# Shaping a nanobody against a HicB-like antitoxin

Let's begin with a glutamate. It sits on a strand in the middle of our site, with other acidic residues to one side and a hydrophobic patch to the other. It belongs to our target, a HicB-like antitoxin domain-containing protein from Desulfovibrionaceae.

The target: MHYPIIIIADKARGGATIVAPDLPGLVTEGDSMEEALHNLQEAVELYLEDADHAPAPSSLDAIMNHEDVTVHGGVVAFADLDLSFLDRRPQKVTVSLPTGLLKHVDAAARKKGMTRSGFLAWSADLAMRQRRLY

The starting nanobody: QVQLVESGGGLVQAGGSLRLSCAASGFTDPIFSMRWYRQAPGKEREWVAAIAARSGLTYYADSVKGRFTISRDNAKNTVYLQMNSLKPEDTAVYYCNVLTKSGGGRVSQYWGQGTQVTVSA

In silico complex, binder last:
């Protein structure tokens, strides 16, 4: 889904600050345009993690008069944000796991009062939120 | 360990002023923004103000614009919220929040424990 954003270049250090006016208080940055846009996607996921719906995107005209554009030299762009994380409907899938690992998964799930599927979903979400080694 | 400690809350009469502080420590990754939220009894937590770490630009919710000022002391890694012309509607627990990048590319946020602001009629 396309959202208007305001990009404020950091001429002294390179990189950018990004503001998403439809998500009040969401301010991200990056050392390059590509990094700033990637950080924006992750910040949106965090901002909306408990939301049922995302706000409707503003029109270009609504954003063109924003102070970050008119005073601070910001540039309006559109970000294609992936909102699929808001779709919390369960989907049945089949996976193969090592037998010993699955035993430990089931034991850990039981300790936390979770189903196997609940524990796997929770674990996957936790792993994706932690620091990545690439 | 990452820690955010708010202070400066209290009881004040309508029309009065308070200055909130949030001391941030233990951050090893770049901070994107520092923010203030508030939560009144029986209501959802709402965003109040933000300051961008790189640009220093400030942003405000419509309900506080013109009355509240957010600022930052980079040397102390402390963010402030100057609250003027306070109204009973401003009564809430005020929370400091930091939006940051963890190593490895994940965006994270951290919350303080909150400080009570009570504005009497």
């Amino acid at each position: 889904m396309h959202y208007p954003i305001i990009i404020i270049a950091d001429k002294a250090r390179g990189g950018a600050t990004i503001v998403a006016p439809d998500l009040p208080g969401l301010v991200t940055e990056g050392d390059s345009m590509e990094e700033a846009l990637h950080n924006l996607q992750e910040a949106v996921e965090l901002y909306l993690e408990d939301a049922d719906h995302a706000p409707a995107p503003s029109s270009l005209d609504a954003i063109m008069n924003h102070e970050d554009v008119t005073v601070h030299g910001g540039v309006v762009a559109f970000a294609d944000l992936d909102l699929s994380f808001l779709d919390r409907r369960p989907q049945k899938v089949t996976v193969s796991l090592p037998t010993g690992l699955l035993k430990h998964v089931d034991a850990a799930a039981r300790k936390k009062g979770m189903t196997r599927s609940g524990f796997l979903a929770w674990s996957a979400d936790l792993a994706m939120r932690q620091r990545r080694l690439y | 360990q990452v820690q955010l400690v708010e202070s400066g809350g209290g009881l004040v009469q309508a029309g009065g002023s308070l200055r909130l502080s949030c001391a941030a420590s233990g951050f090893t990754d770049p901070i994107f923004s520092m923010r203030w939220y508030r939560q009144a009894p029986g209501k959802e937590r709402e965003w109040v103000a933000a300051i961008a770490a790189r640009s220093g630009l400030t942003y405000y919710a419509d309900s506080v614009k013109g009355r509240f000022t957010i600022s930052r002391d980079n040397a102390k890694n402390t963010v402030y919220l100057q609250m003027n012309s306070l109204k009973p509607e401003d009564t809430a627990v005020y929370y400091c929040n930091v939006l940051t990048k963890s190593g490895g590319g994940r965006v994270s946020q951290y919350w303080g424990q909150g400080t009570q602001v009570t504005v009497s009629a």

That glutamate is Glu29, and the binder's CDR1 and CDR2 meet over it, while CDR3 lies along the target helix bearing Asn39 and Glu42. Numbering runs sequentially along each chain. Every structure here is modelled, and every binding effect is predicted from those models rather than measured. Each mutant is built on the best design so far, which we call the template.

## R54G/G105F

In CDR2, Arg54 forms salt bridges with target Asp10 and Asp31; in CDR3, Gly105 grazes Glu42. The mutant is likely a poorer binder than the template. Both positions make backbone hydrogen bonds, but these probably cannot replace the lost charge pairing.

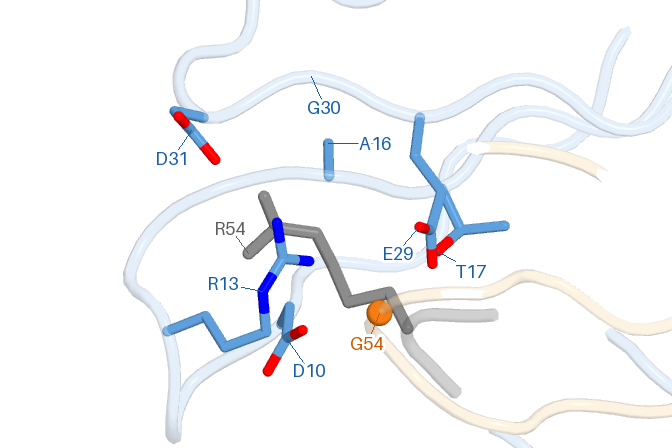
R54G near Asp10 and Asp31, with the old side chain gray, the new one orange and target residues blue. Here and below, any dashes link polar atoms that lie close in one sampled model; some don't hold up in repeat predictions, and the text doesn't count them.

## S55N/V107F

Ser55 in CDR2 brushes target Thr17, and Val107 in CDR3 rests against Asn39, Glu42 and Ala43. This variant's predicted binding underperforms the template's. Asn55 bonds to Thr17, but position 107 loses its backbone hydrogen bond to Glu42 and CDR1 loses contacts. Perhaps the ring displaces the binder.

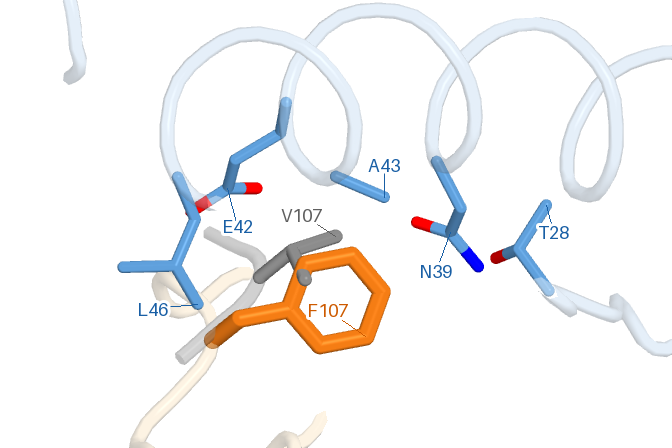
V107F near target Asn39, Glu42 and Ala43.

## S33Y/R35Y/R54T

CDR1's Ser33 and Arg35 hydrogen-bond to the target backbone at Val27 and Gly25, while Arg54 holds its aspartates. The short version: likely far worse binding. No reliable binding arrangement emerges, so we can only suspect crowding and lost charge.

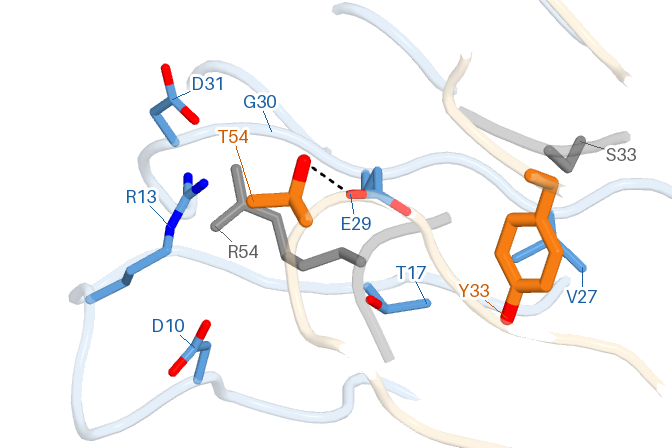
R54T and S33Y near target Asp10, Val27 and Asp31.

## P30R/A50R/L57I

Pro30 in CDR1 has no steady partner; in CDR2, Ala50 skims target Gly25 and Leu57 leans on His72. Now, predicted binding stays about where it was, and we keep the template. Arg30 pairs with target Asp31 and Glu35, and Arg50 with Asp68, but contacts lost by binder Ser33 and Tyr59 may cancel the gain.

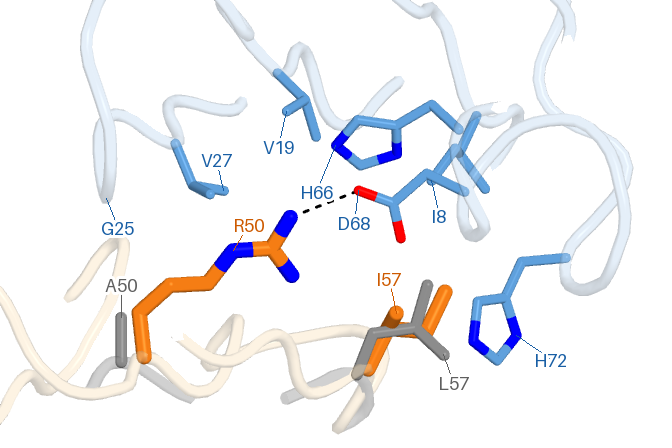
A50R and L57I near target Val27, Asp68 and His72.

## S33R/R106Y

Ser33 sits against target Val27, and CDR3's Arg106 against Met128 and Arg129. The expected strength of binding shrinks sharply. The model cannot place this binder with confidence; possibly position 33 lacks room for arginine.

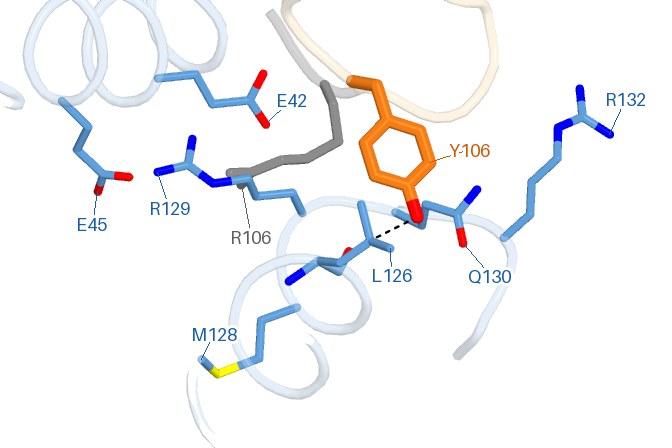
R106Y near target Met128 and Arg129.

## R106W/V107N

Arg106 reaches target Met128 and Arg129, while Val107 covers Ala43 and its neighbours. This is likely a much poorer binder than the template. Trp106 turns to Glu42, and Asn107 bonds to the backbone of Asn39 but leaves Ala43. Losing nonpolar contact there may contribute.

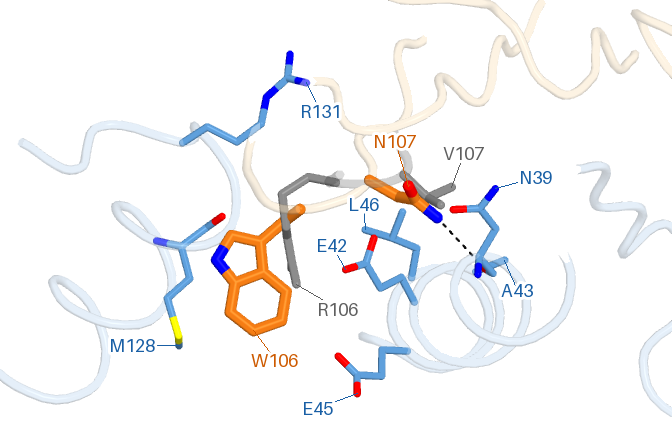
R106W and V107N near target Glu42, Ala43 and Met128.

## Y59S/G103Y

CDR2's Tyr59 lies across target Val19 and Val27 and hydrogen-bonds to Asp68; CDR3's Gly103 just reaches Arg131. The variant is predicted to underperform the template. Neither new residue finds a lasting partner, so the likely cost is uncovering those valines.

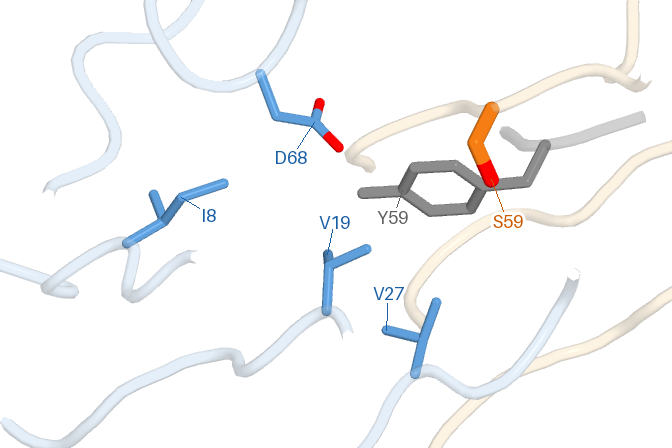
Y59S near target Val19, Val27 and Asp68.

## I31D/F32V/G105R

In CDR1, Ile31 grazes target Glu29, and Phe32 covers Thr28, Glu29 and Asn39; Gly105 is peripheral. In short: likely no change, so the template stays. Val32 makes little contact, but the binder's new Asp31 pairs with target Arg13, which may compensate despite the target's own Asp31 nearby.

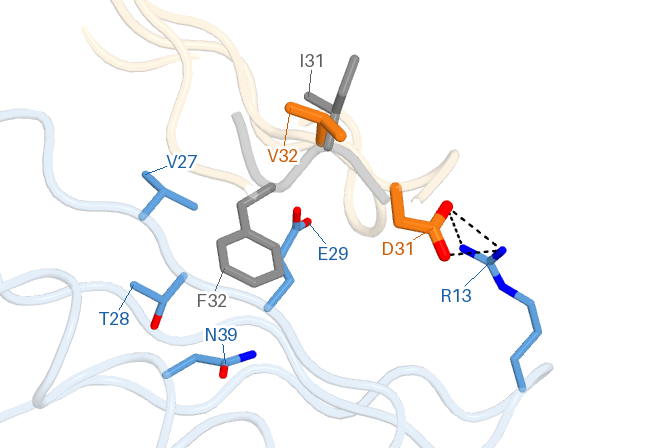
F32V and I31D near target Arg13, Thr28 and Glu29.

## R54H/L57Y/R106I

Arg54 engages the target's aspartates, Leu57 its His72, and Arg106 its Met128. Here, predicted binding gets much worse. Without a dependable complex, contacts cannot explain it, though removing Arg54 is again a suspect.

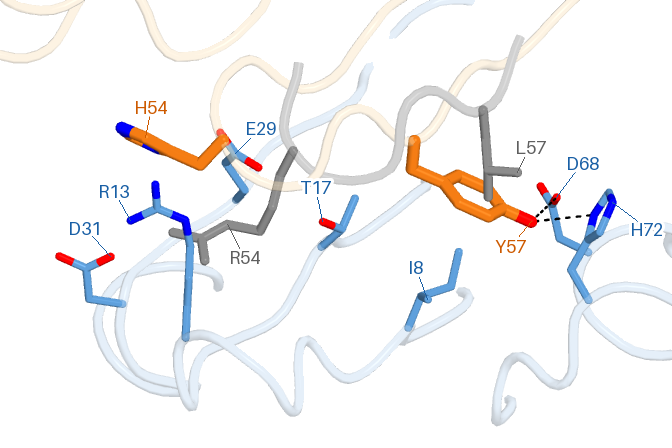
R54H and L57Y near target Glu29, Asp31 and His72.

## L57Y/R106Y/Q109Y

Leu57 touches target His72, Arg106 touches Met128, and CDR3's Gln109 touches Leu46. The computed strength of binding shrinks. Every tyrosine finds a surface, yet binder Lys101 and Val107 lose hydrogen bonds to Asn39 and Glu42. The added bulk may shift CDR3.

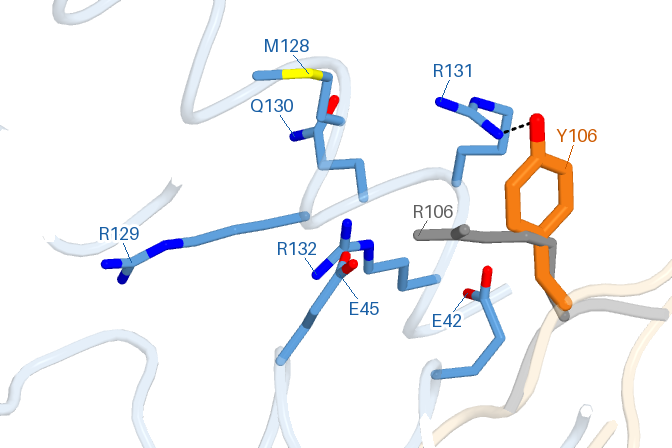
R106Y near target Met128, Arg129 and Arg131.

## F32Y/G103R/V107I

Phe32 covers target Thr28 and Glu29, Gly103 skirts Arg131, and Val107 sits on the helix. This is likely a poorer binder than the template. Tyr32 bonds to Asn39 but leaves Thr28, and Ile107 reaches Leu46 as binder Gln109 loses it. No single cause stands out.

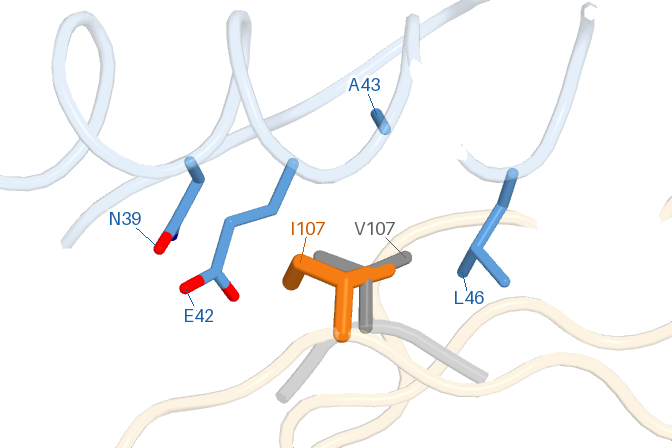
V107I near target Glu42, Ala43 and Leu46.

## F32D/Y59F

Phe32 lies over target Thr28 and Glu29, and Tyr59 hydrogen-bonds to Asp68. This variant's predicted binding outperforms the template's, so we carry both mutations forward.

Asp32 hydrogen-bonds to Thr28 and the backbone of Glu29. Phe59 gives up its hydrogen bond but spreads onto target Ile8, Thr17 and His72. Plausibly the strand welcomes a polar partner, and the ring settles better without its hydroxyl, but we cannot separate the effects.

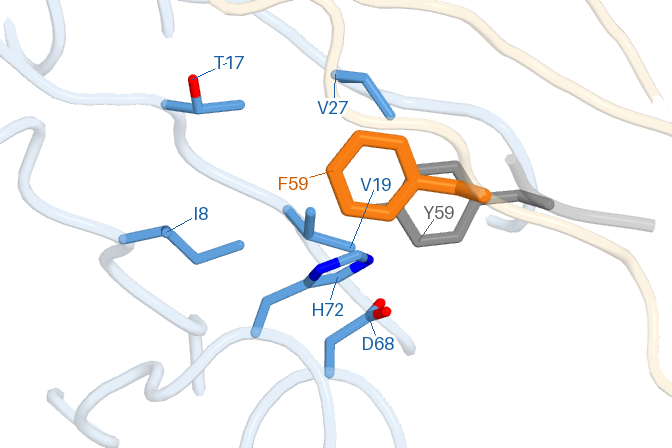
Y59F near target Ile8, Val19, Val27 and His72.

## S55L/L99A/G104D

In the new template, Ser55 hydrogen-bonds to target Thr17 and Glu29, while CDR3's Leu99 and Gly104 make only glancing contact. The short version: likely far worse binding. Leu55 reaches Asp10 but cannot make serine's side-chain bonds, a probable cost, and Ala99 falls out of contact.

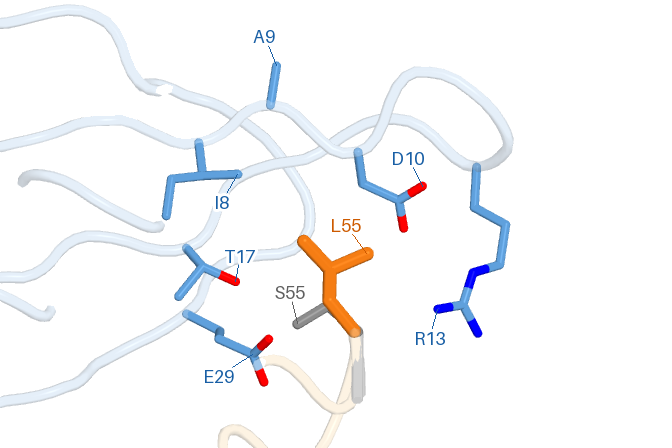
S55L near target Asp10, Thr17 and Glu29.

## S33D/S55Y/V107S

Ser33 bonds to target Val27, Ser55 to Thr17 and Glu29, and Val107 rests on the helix. With these mutations, modelled binding gets much worse. Tyr55 and Ser107 find new hydrogen bonds, but Asp33 puts negative charge beside Glu29, and binder Asp32 loses its hold on the strand. Repulsion may be partly responsible.

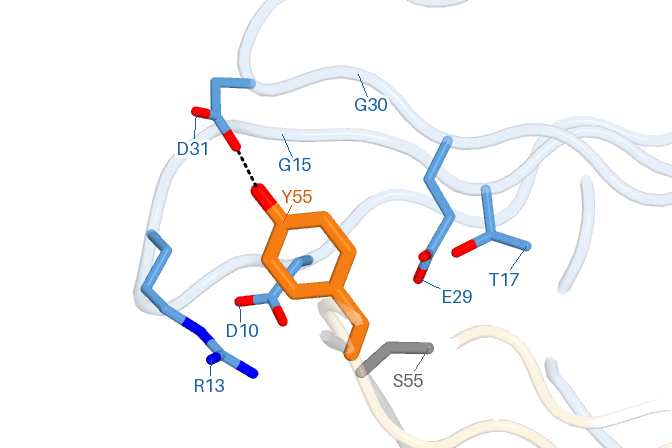
S55Y near target Asp10, Arg13 and Glu29.

## L57G/G104V

Leu57 now nestles against target Ile8, Thr17 and His72; Gly104 brushes Arg132. The predicted strength of binding shrinks. Gly57 loses those contacts, and binder Thr58 and Phe59 also let go of His72, suggesting that leucine supports its neighbours.

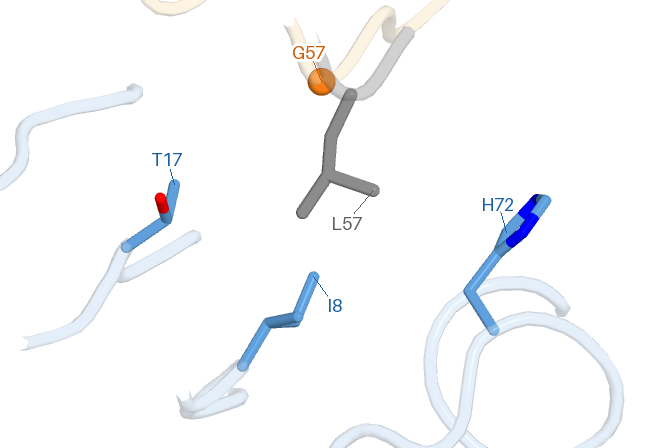
L57G near target Ile8, Thr17 and His72.

## G105L/R106N

Gly105 skims the target helix, while Arg106 pairs with Glu42 and bonds to the backbone of Arg129. The mutant is likely on par with the template, which we keep. Leu105 adds little, and Asn106 retains the Arg129 contacts, so the salt bridge looks dispensable.

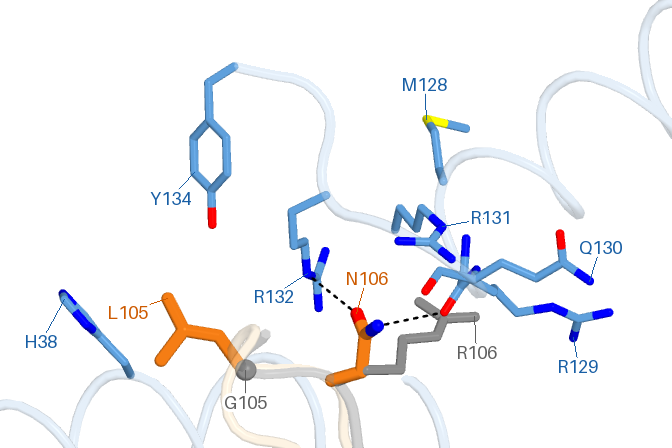
R106N and G105L near target His38 and Arg129.

## A52E/F59T/S108G

CDR2's Ala52 lies near target Glu29, Phe59 fills the hydrophobic patch, and CDR3's Ser108 grazes Leu46. Predicted binding underperforms the template's by a wide margin. No trustworthy arrangement appears; charge repulsion and the missing ring are both plausible causes.

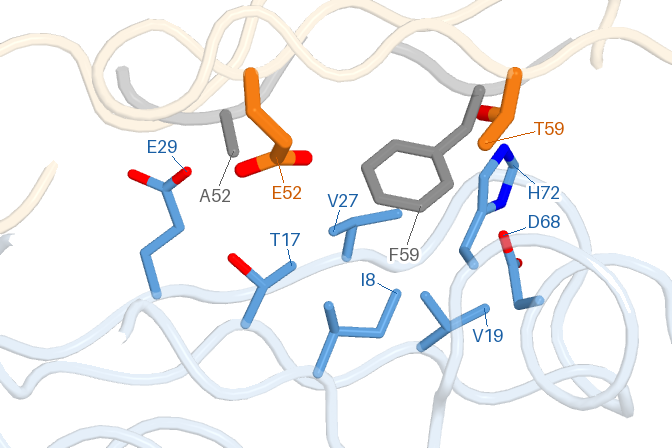
F59T and A52E near target Val19, Val27 and Glu29.

## D32H/S33A/V107L

Asp32 bonds to target Thr28 and Glu29, Ser33 bonds to Val27, and Val107 touches Asn39, Glu42 and Leu46. In short: likely better binding, and all three mutations are kept.

His32 preserves the Thr28 hydrogen bond and lies against Glu29, Ala33 only brushes Val27, and Leu107 covers Glu42 and Ala43. Removing a negative charge near Glu29 may help, though no mutant isolates it.

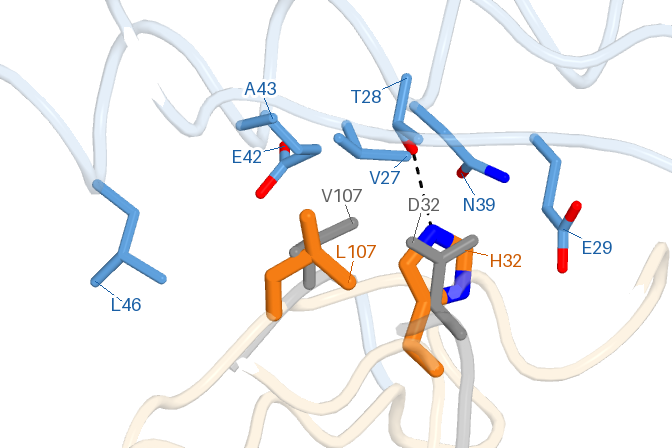
D32H and V107L near target Thr28, Glu29 and Ala43.

## What this target wants

Our best design carries F32H/S33A/Y59F/V107L and is predicted to bind far better than the start, with a confidently modelled interface.

Its sequence: QVQLVESGGGLVQAGGSLRLSCAASGFTDPIHAMRWYRQAPGKEREWVAAIAARSGLTFYADSVKGRFTISRDNAKNTVYLQMNSLKPEDTAVYYCNVLTKSGGGRLSQYWGQGTQVTVSA

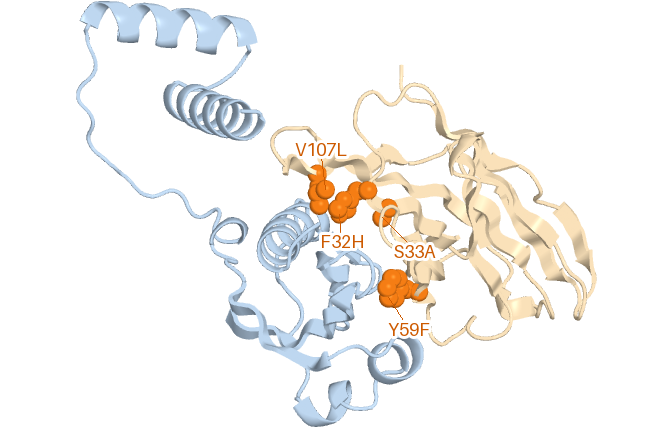
The final complex, with the target pale blue, the binder pale orange and side chains that differ from the start as orange spheres.

The predictions favor a CDR2 that matches both sides of the site. On the acidic side, that means a positive Arg54 for target Asp10 and Asp31, and a small, polar Ser55 for Thr17 and Glu29. On the hydrophobic side, it means an aliphatic Leu57 and an aromatic Phe59 over the patch formed by target Ile8, Val19 and Val27.

In CDR1, they favor a hydrogen-bonding side chain at 32 that reaches target Thr28, a small residue at 33, and Arg35 against the target backbone, beside the framework's Trp47. In CDR3, the best design keeps Lys101 near target Glu35 and Asn39 and sets leucine at 107 on the helix, while position 106 tolerates asparagine.

They argue against bulk at 33 or 55, acids at 33 or 52, aromatic or polar residues at 107, and stripping down 54, 57 or 59. Since every mutant combines several mutations, each of these preferences remains an inference.